Researcher: The target is large ribosomal subunit protein uL29 from Planctomycetota.

Target sequence: MQIMTSARNLREMSAEQLQFQLDEAQKALFDLRCKAASEKLETPSLVRRARREIARIKTVLRLQELAKV

Starting nanobody, numbered sequentially along the chain: QVQLVESGGGLVQAGGSLRLSCAASGLDLSFYDMAWFRRAPGKEREFVAAITSIRGITYYADSVKGRFTISRDHAKNTVSLQMNSLRPEDTAVYYCAASFLLDYLGIPRPEAYEYWGQGTRVTVSA

Structure prediction before any mutation:
């Protein structure tokens, strides 16, 4: 099952929307890292997914900046 | 091993209220974006309500705004849908769904959600 975080979806978002999504992903990563020592449920897999999402958002923001005249 | 189980459905008169609950096992719902969808006979599954994992921001379909409230209980690892002022048009099977870290582009689509419950039937009589 695919998550709605595909590169195409991200590229349709404004810079403001992308920054909001980046903040959400960074908070998710922070919370996951804080819980890693006390919980063994799925956390390592979610850490990887959060890091991947952060990287994708940063890439799209970079491309939008490069497209500016 | 992951399981979402809905409860609280039933038969209710128009204008009445019901509270649906979705309990999770194998997931910590505090990390998941949660949603309720519904399917009426002969129709496609439609979005009802969603709540984001981190900030708890809620979204509602226009047809249910002001009548339905989604909420989360972290201690019980559940998400709930309080349904007030029910109408016959709300008759459907209601499904709980979960996914990690959804984006905010557009109305949530069923294809975005990883985990689904089996559904609970709500019937609203005139």
């Amino acid at each position: 099952m695919q998550i709605m975080t595909s590169a195409r979806n991200l590229r349709e978002m404004s810079a403001e929307q992308l920054q909001f999504q980046l903040d959400e992903a960074q908070k998710a990563l922070f919370d996951l890292r804080c819980k890693a020592a006390s919980e063994k449920l799925e956390t390592p897999s979610l850490v990887r997914r959060a890091r991947r999402e952060i990287a994708r958002i940063k890439t799209v923001l970079r491309l939008q900046e490069l497209a500016k005249v | 091993q992951v399981q979402l189980v809905e409860s609280g459905g039933g038969l209710v008169q128009a204008g009445g209220s019901l509270r649906l609950s979705c309990a999770a096992s194998g997931l910590d719902l505090s990390f998941y974006d949660m949603a309720w969808f519904r399917r009426a006979p002969g129709k496609e599954r439609e979005f009802v309500a969603a709540i984001t994992s981190i900030r708890g921001i809620t979204y509602y379909a226009d047809s249910v705004k002001g009548r339905f409230t989604i909420s989360r209980d972290h201690a019980k690892n559940t998400v709930s849908l309080q349904m007030n002022s029910l109408r016959p048009e709300d008759t459907a099977v209601y499904y709980c769904a979960a996914s990690f870290l959804l984006d905010y582009l557009g109305i949530p689509r069923p294809e975005a959600y990883e985990y689904w419950g089996q559904g609970t039937r709500v019937t609203v009589s005139a």

All structures and binding outcomes here are computed predictions, not measurements.

Is the S30W/Y104T candidate a better binder than the starting design?

Modeller: No, it is predicted to be poorer, so the start remains the running best. Beforehand, binder S30 has no steady contact and Y104 only grazes target M13 and Q21. The candidate cannot be placed confidently, so contacts do not explain the loss.

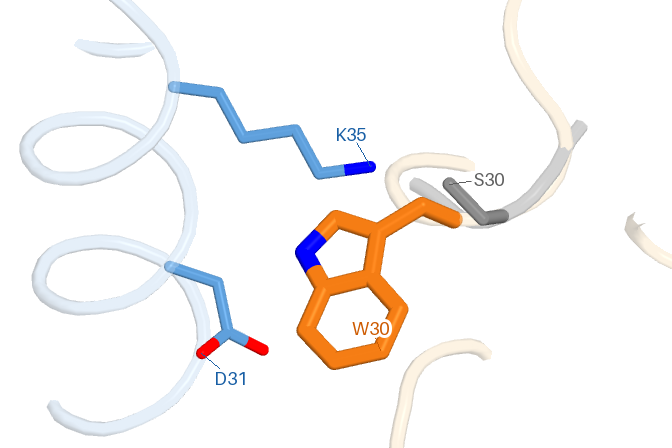
S30W near target D31 and K35, overlaid on the earlier pose, with the old side chain gray, the new one orange and target residues blue. Here and below, any dashes link polar atoms that lie close in one sampled model; a bond that most other predictions lack is treated as absent in the text.

Researcher: Is I54W/S99G/Y104N stronger than the running best?

Modeller: No, it is predicted to be weaker, with no reliable pose. In CDR2, binder I54 rests against target K27 and A28, while S99 and Y104 make little contact. Tryptophan may be too bulky beside that helix, though any of the mutations could be responsible.

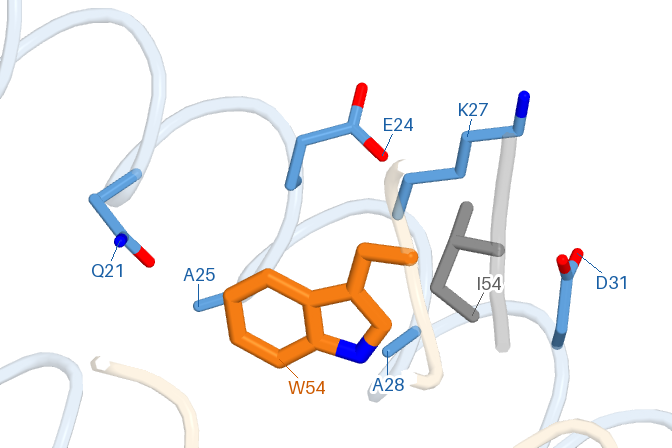
I54W beside target E24, K27 and A28.

Researcher: Would I54V/I57R/D103Y hurt the binder's grip?

Modeller: No, the predicted grip improves, and this becomes the running best. In CDR3, D103 only skims the target, whereas Y103 lies against T5, L10, Q21 and I57 there and hydrogen-bonds to E53. Binder R57 meets target F20 and forms a salt bridge with E24, while V54 adds contact with E24. The pose shifts, and binder R55 loses its packing against F20 and E24. Both aromatic packing and charge pairing plausibly contribute.

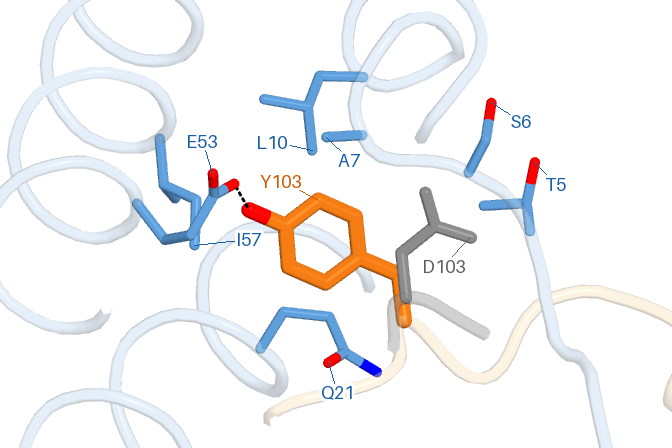
D103Y among target T5, L10, Q21, E53 and I57.

Researcher: Does F31D/Y104R gain or lose affinity?

Modeller: Neither; predicted affinity is conserved, and the running best stays. In CDR1, binder F31 contacts target D31, L32, K35 and L46. Aspartate keeps L46 and forms a salt bridge with K35, but binder D28 and Y32 lose their hydrogen bonds to target E42. R104 merely brushes target Q21. The gains and losses may cancel.

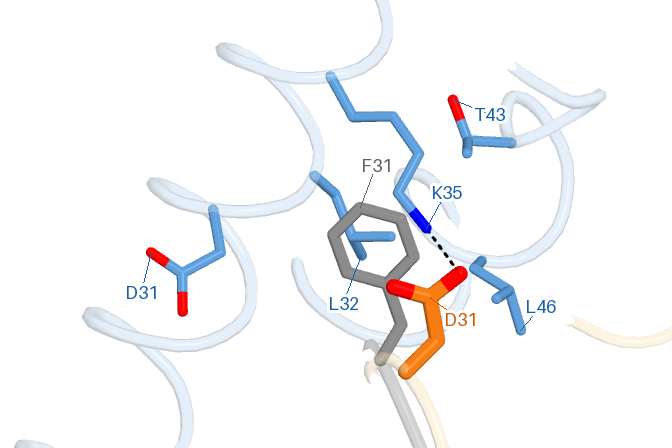
F31D near target L32, K35 and L46.

Researcher: Does F31L/L101F hurt binding?

Modeller: No, predicted binding is essentially unchanged, and neither mutation is kept. Binder L31 retains only target L32. Position 101 trades target A50 and E53 for E24 while keeping A25, and CDR1 loses its hold on target E42. These hydrophobic swaps seem tolerated together, though the contacts do not show why.

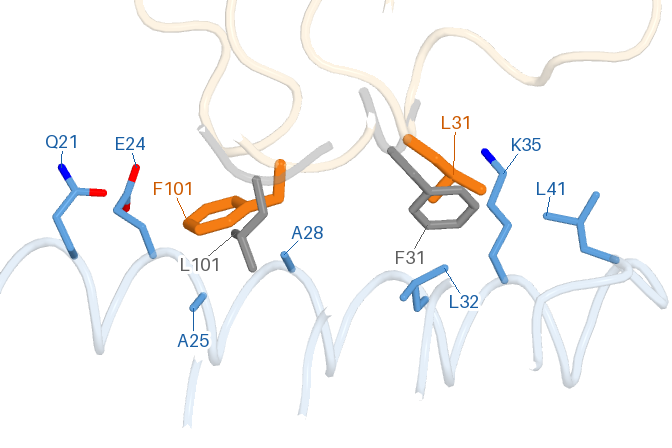
L101F and F31L with target E24, A25, L32 and K35.

Researcher: Is the Y104R/G106I version a better binder than the running best?

Modeller: Yes, it is predicted to be better, and both CDR3 mutations carry forward. Neither position had much contact before. Now the pose shifts, R104 lies against target F20 and I106 reaches target N9. The added packing may help, but the credit cannot be divided between them.

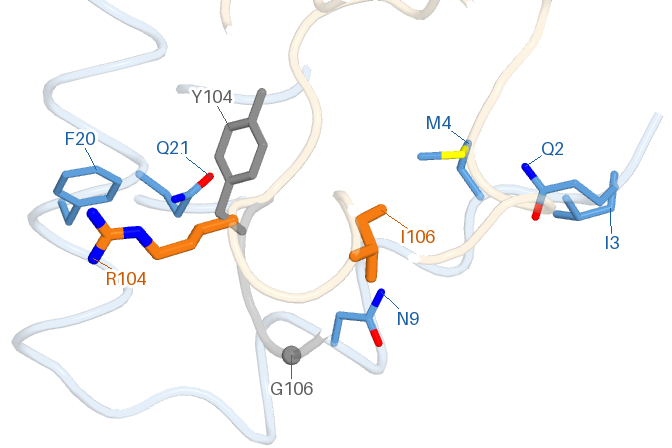
Y104R and G106I near target N9, F20 and Q21.

Researcher: Is V54Y/R55E a stronger binder?

Modeller: No, it is predicted to be far weaker. Binder R55 pairs with target E24; glutamate pairs with K27 instead but puts a negative charge beside E24, and binder R57 loses its bridge too. Y54 keeps target K27 but gives up valine's contacts with E24 and A28. Disrupted charge pairing around E24 is a likely cause, perhaps compounded by tyrosine's bulk.

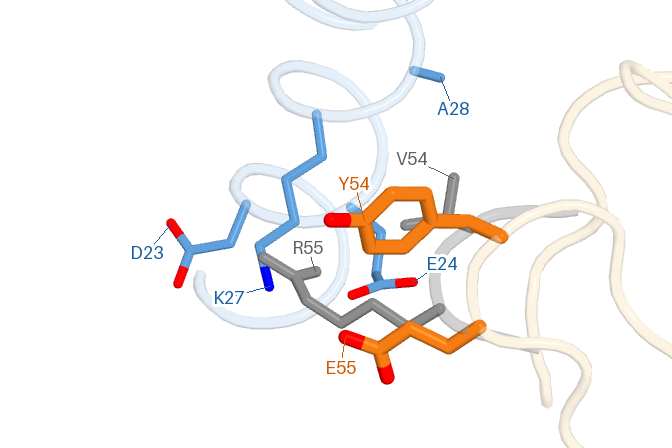
V54Y and R55E beside target E24, K27 and A28.

Researcher: Would Y103D hurt the grip?

Modeller: Yes, it greatly weakens predicted binding and leaves no dependable pose. In the running best, Y103 touches target S6, L10 and Q21 and hydrogen-bonds to E53. This lone reversion shows that the tyrosine matters. Aspartate probably fails because it lacks the ring's surface and brings negative charge toward E53.

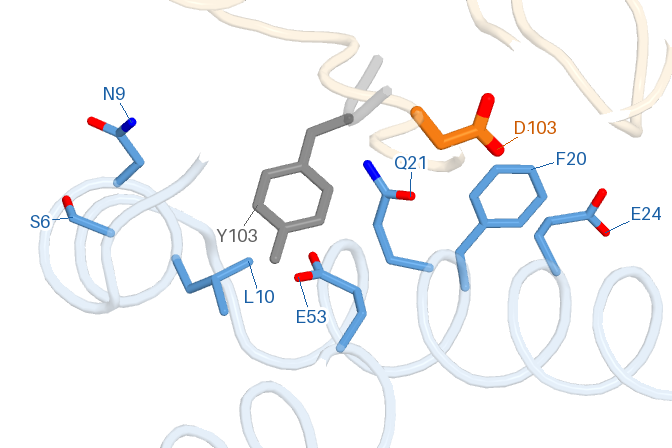
Y103D with target S6, L10, Q21 and E53.

Researcher: Does F31D alone gain or lose affinity?

Modeller: It gains a great deal of predicted affinity and becomes the running best. Phenylalanine simply leans on target K35, whereas aspartate forms a salt bridge with it while touching L32 and L46. Binder S30 gains a hydrogen bond to K35, and the L102 backbone gains one to target Q21, although the Y32 bond to target E42 and the L101 contact with target A50 go. Polar partners seem to suit K35. The same mutation made no difference alongside Y104R earlier, so its value may depend on I106 or the shifted pose.

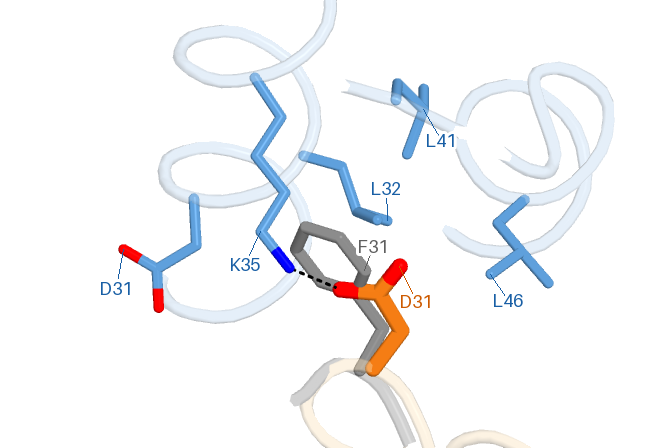
F31D with target L32, K35 and L46.

Researcher: Does D28Y hurt binding?

Modeller: Yes, predicted binding suffers badly. Binder D28 also forms a salt bridge with target K35. Tyrosine replaces that with packing against K35 and E42 and a backbone hydrogen bond to E42. Elsewhere, the R55 bridge to target E24 and the L102 bond to target Q21 disappear. Extra surface apparently cannot replace the charge.

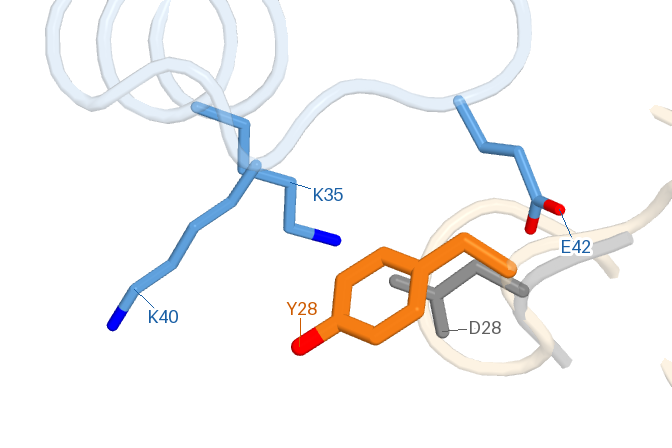
D28Y beside target K35 and E42.

Researcher: Is V54I/L101Y/E114R a better binder than the running best?

Modeller: No, it is predicted to be much poorer, and its placement is uncertain. Binder E114 normally pairs with target R49, so arginine could turn attraction into repulsion. Larger residues might also crowd the sites of V54, against target E24, K27 and A28, and L101, against target A25 and E53.

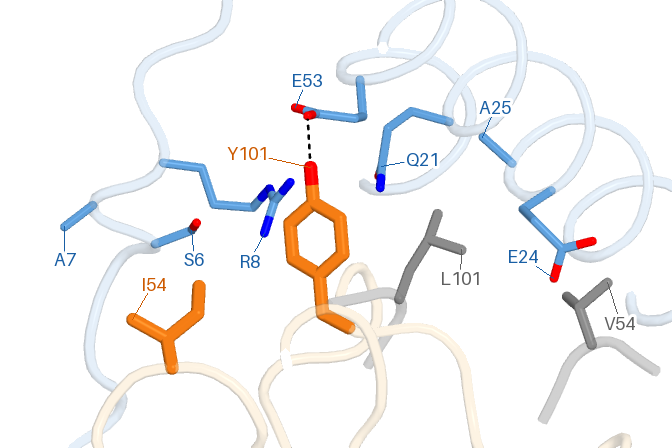
L101Y and V54I with target Q21, E24, A25 and E53.

Researcher: Is Y103P/I106L stronger?

Modeller: No, it is far weaker in the prediction. Y103 spans target T5, L10, M13, Q21 and E53, whereas proline only grazes T5 and Q21. L106 reaches target M4, where isoleucine just brushed T5 and N9, and binder S30 loses its bond to target K35. Losing the tyrosine is probably the main cost.

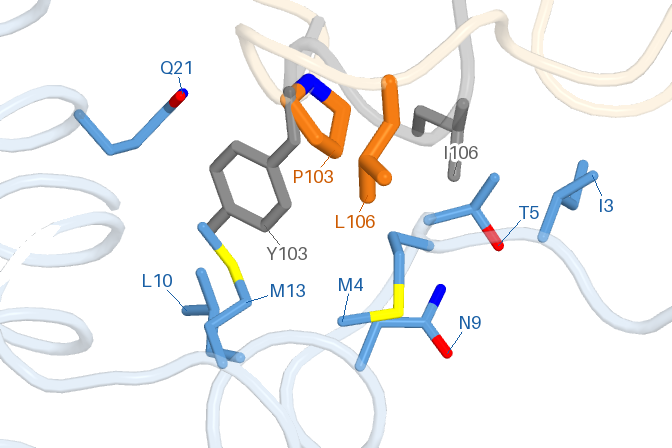
Y103P and I106L near target M4, T5, L10 and Q21.

Researcher: Would D31F/L102A hurt the grip?

Modeller: Yes, the modelled grip weakens sharply. F31 still touches target L32, K35 and L46, but K35 loses its polar links to binder positions 28, 30 and 31. A102 also lacks leucine's backbone bond to target Q21, perhaps because the side chain helps position the loop. New contacts from L101 to target A50 and L105 to target Q17 do not compensate.

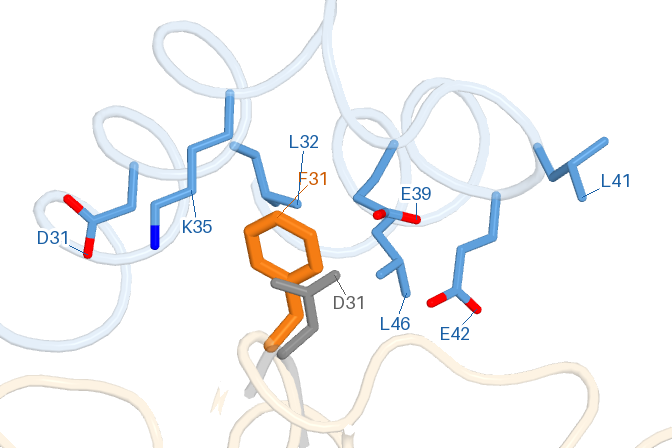
D31F among target L32, K35 and L46.

Researcher: Does R57I gain or lose affinity?

Modeller: It loses much of its predicted affinity. Binder R57 lies along target F20 and pairs with E24, while isoleucine hardly reaches F20 and has no charge. Binder R55 packs closer to E24 without rescuing it. Arginine's combination of length and positive charge seems important here.

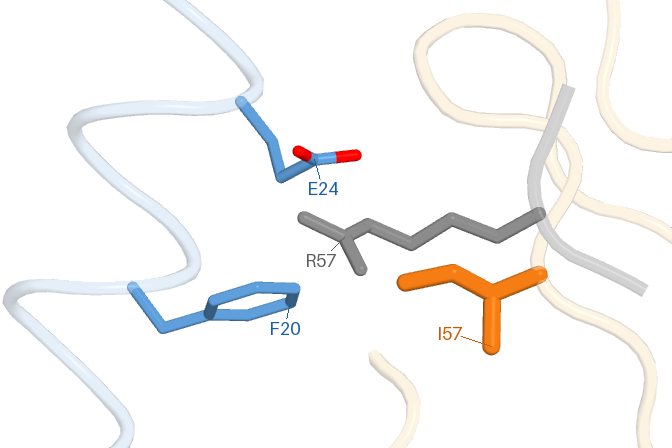
R57I beside target F20 and E24.

Researcher: Does L101I/Y103L/I106Q hurt binding?

Modeller: Yes, predicted binding falls steeply, and no convincing pose emerges. Leucine cannot reproduce the Y103 hydrogen bond to target E53, and isoleucine's branching may fit poorly where L101 meets target A25 and E53. Binder I106 has little contact to lose, but no mutation is isolated.

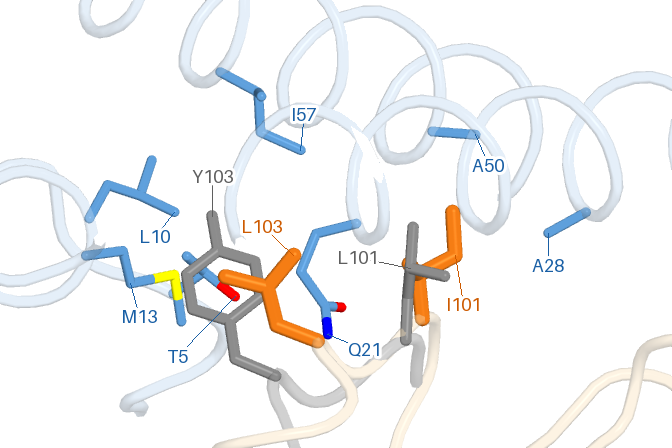
Y103L and L101I with target L10, M13, Q21 and A50.

Researcher: Is the D28L/L102F/Y103R version a better binder?

Modeller: No, it is predicted to be far poorer and cannot be positioned reliably. It removes an acidic partner of target K35, changes the residue whose backbone bonds to target Q21, and puts a charge where tyrosine meets target L10 and M13. Each could contribute.

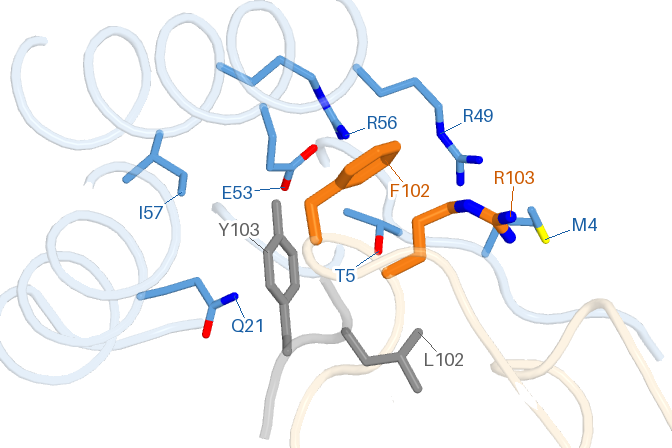
Y103R and L102F overlaid on the earlier pose, near target T5, Q21, E53 and R56.

Researcher: Is Y103P/I106G stronger than the running best?

Modeller: No, it is predicted to be weaker. This time proline keeps contact with target T5, L10, M13 and Q21 but loses E53. G106 makes no lasting contact, while binder L105 gains target N9 and E12. That packing may explain why the loss is milder than with Y103P/I106L.

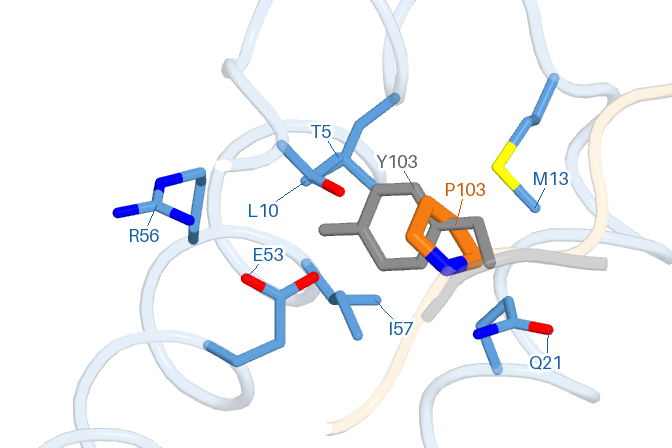
Y103P among target T5, L10, M13, Q21 and E53.

Researcher: Would D31F/Y103F/R104T hurt the grip?

Modeller: Yes, predicted binding is far weaker, with no trustworthy pose. Position 31 loses the charge that pairs with target K35, and position 103 loses the hydroxyl suited to bonding with target E53. R104 only brushes target Q21 in the running best, so the other mutations are likelier causes, though the hydroxyl's own worth is unresolved.

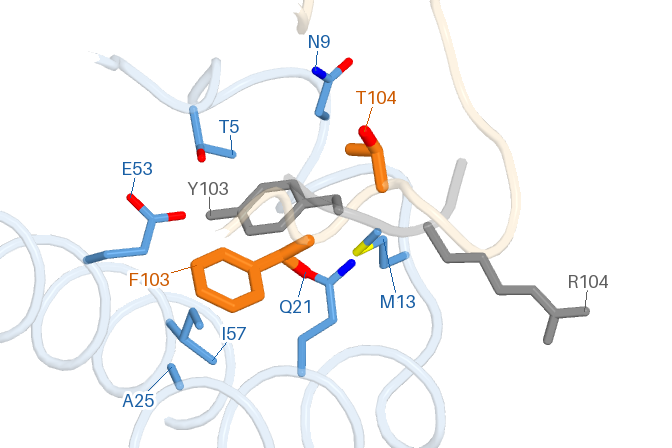
Y103F and R104T near target T5, M13, Q21 and E53.

Researcher: Which design is best overall?

Modeller: The one carrying F31D/I54V/I57R/D103Y/Y104R/G106I. It is predicted to bind far better than the start, with a confidently modelled interface.

Final sequence: QVQLVESGGGLVQAGGSLRLSCAASGLDLSDYDMAWFRRAPGKEREFVAAITSVRGRTYYADSVKGRFTISRDHAKNTVSLQMNSLRPEDTAVYYCAASFLLYRLIIPRPEAYEYWGQGTRVTVSA

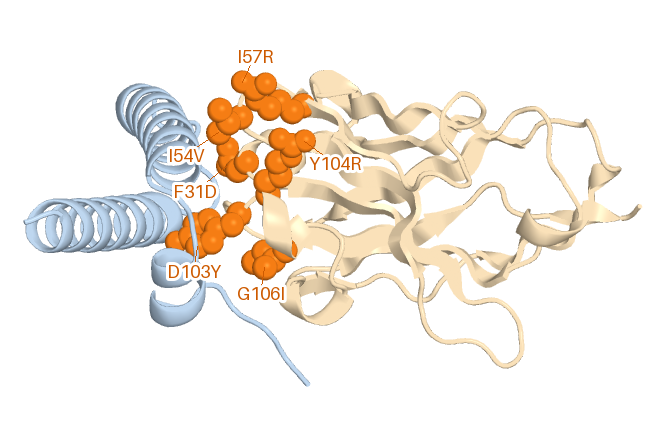
The final complex, with the target pale blue, the binder pale orange and side chains that differ from the start as orange spheres.

Researcher: What does this target want from a binder?

Modeller: The predictions favor matched charges around a hydrophobic centre. In CDR1, they favor aspartates at 28 and 31, joined by S30, around target K35. In CDR2, they favor arginines at 55 and 57 facing target E24, beside a compact valine at 54. In CDR3, they favor tyrosine at 103, covering target T5, L10, M13 and Q21 and hydrogen-bonding to E53. Single mutations support positions 28, 31, 57 and 103 most directly.

Binder F100, never varied, sits against target L32, L46, R49 and A50. L101 meets target A25 and E53, the L102 backbone bonds to target Q21, and E114 pairs with target R49. R104 and I106 help as a pair, despite little contact in the final pose.

The predictions argue against replacing Y103, putting negative charge beside target E24 or positive charge beside target R49, and trading the final salt bridges for hydrophobic bulk.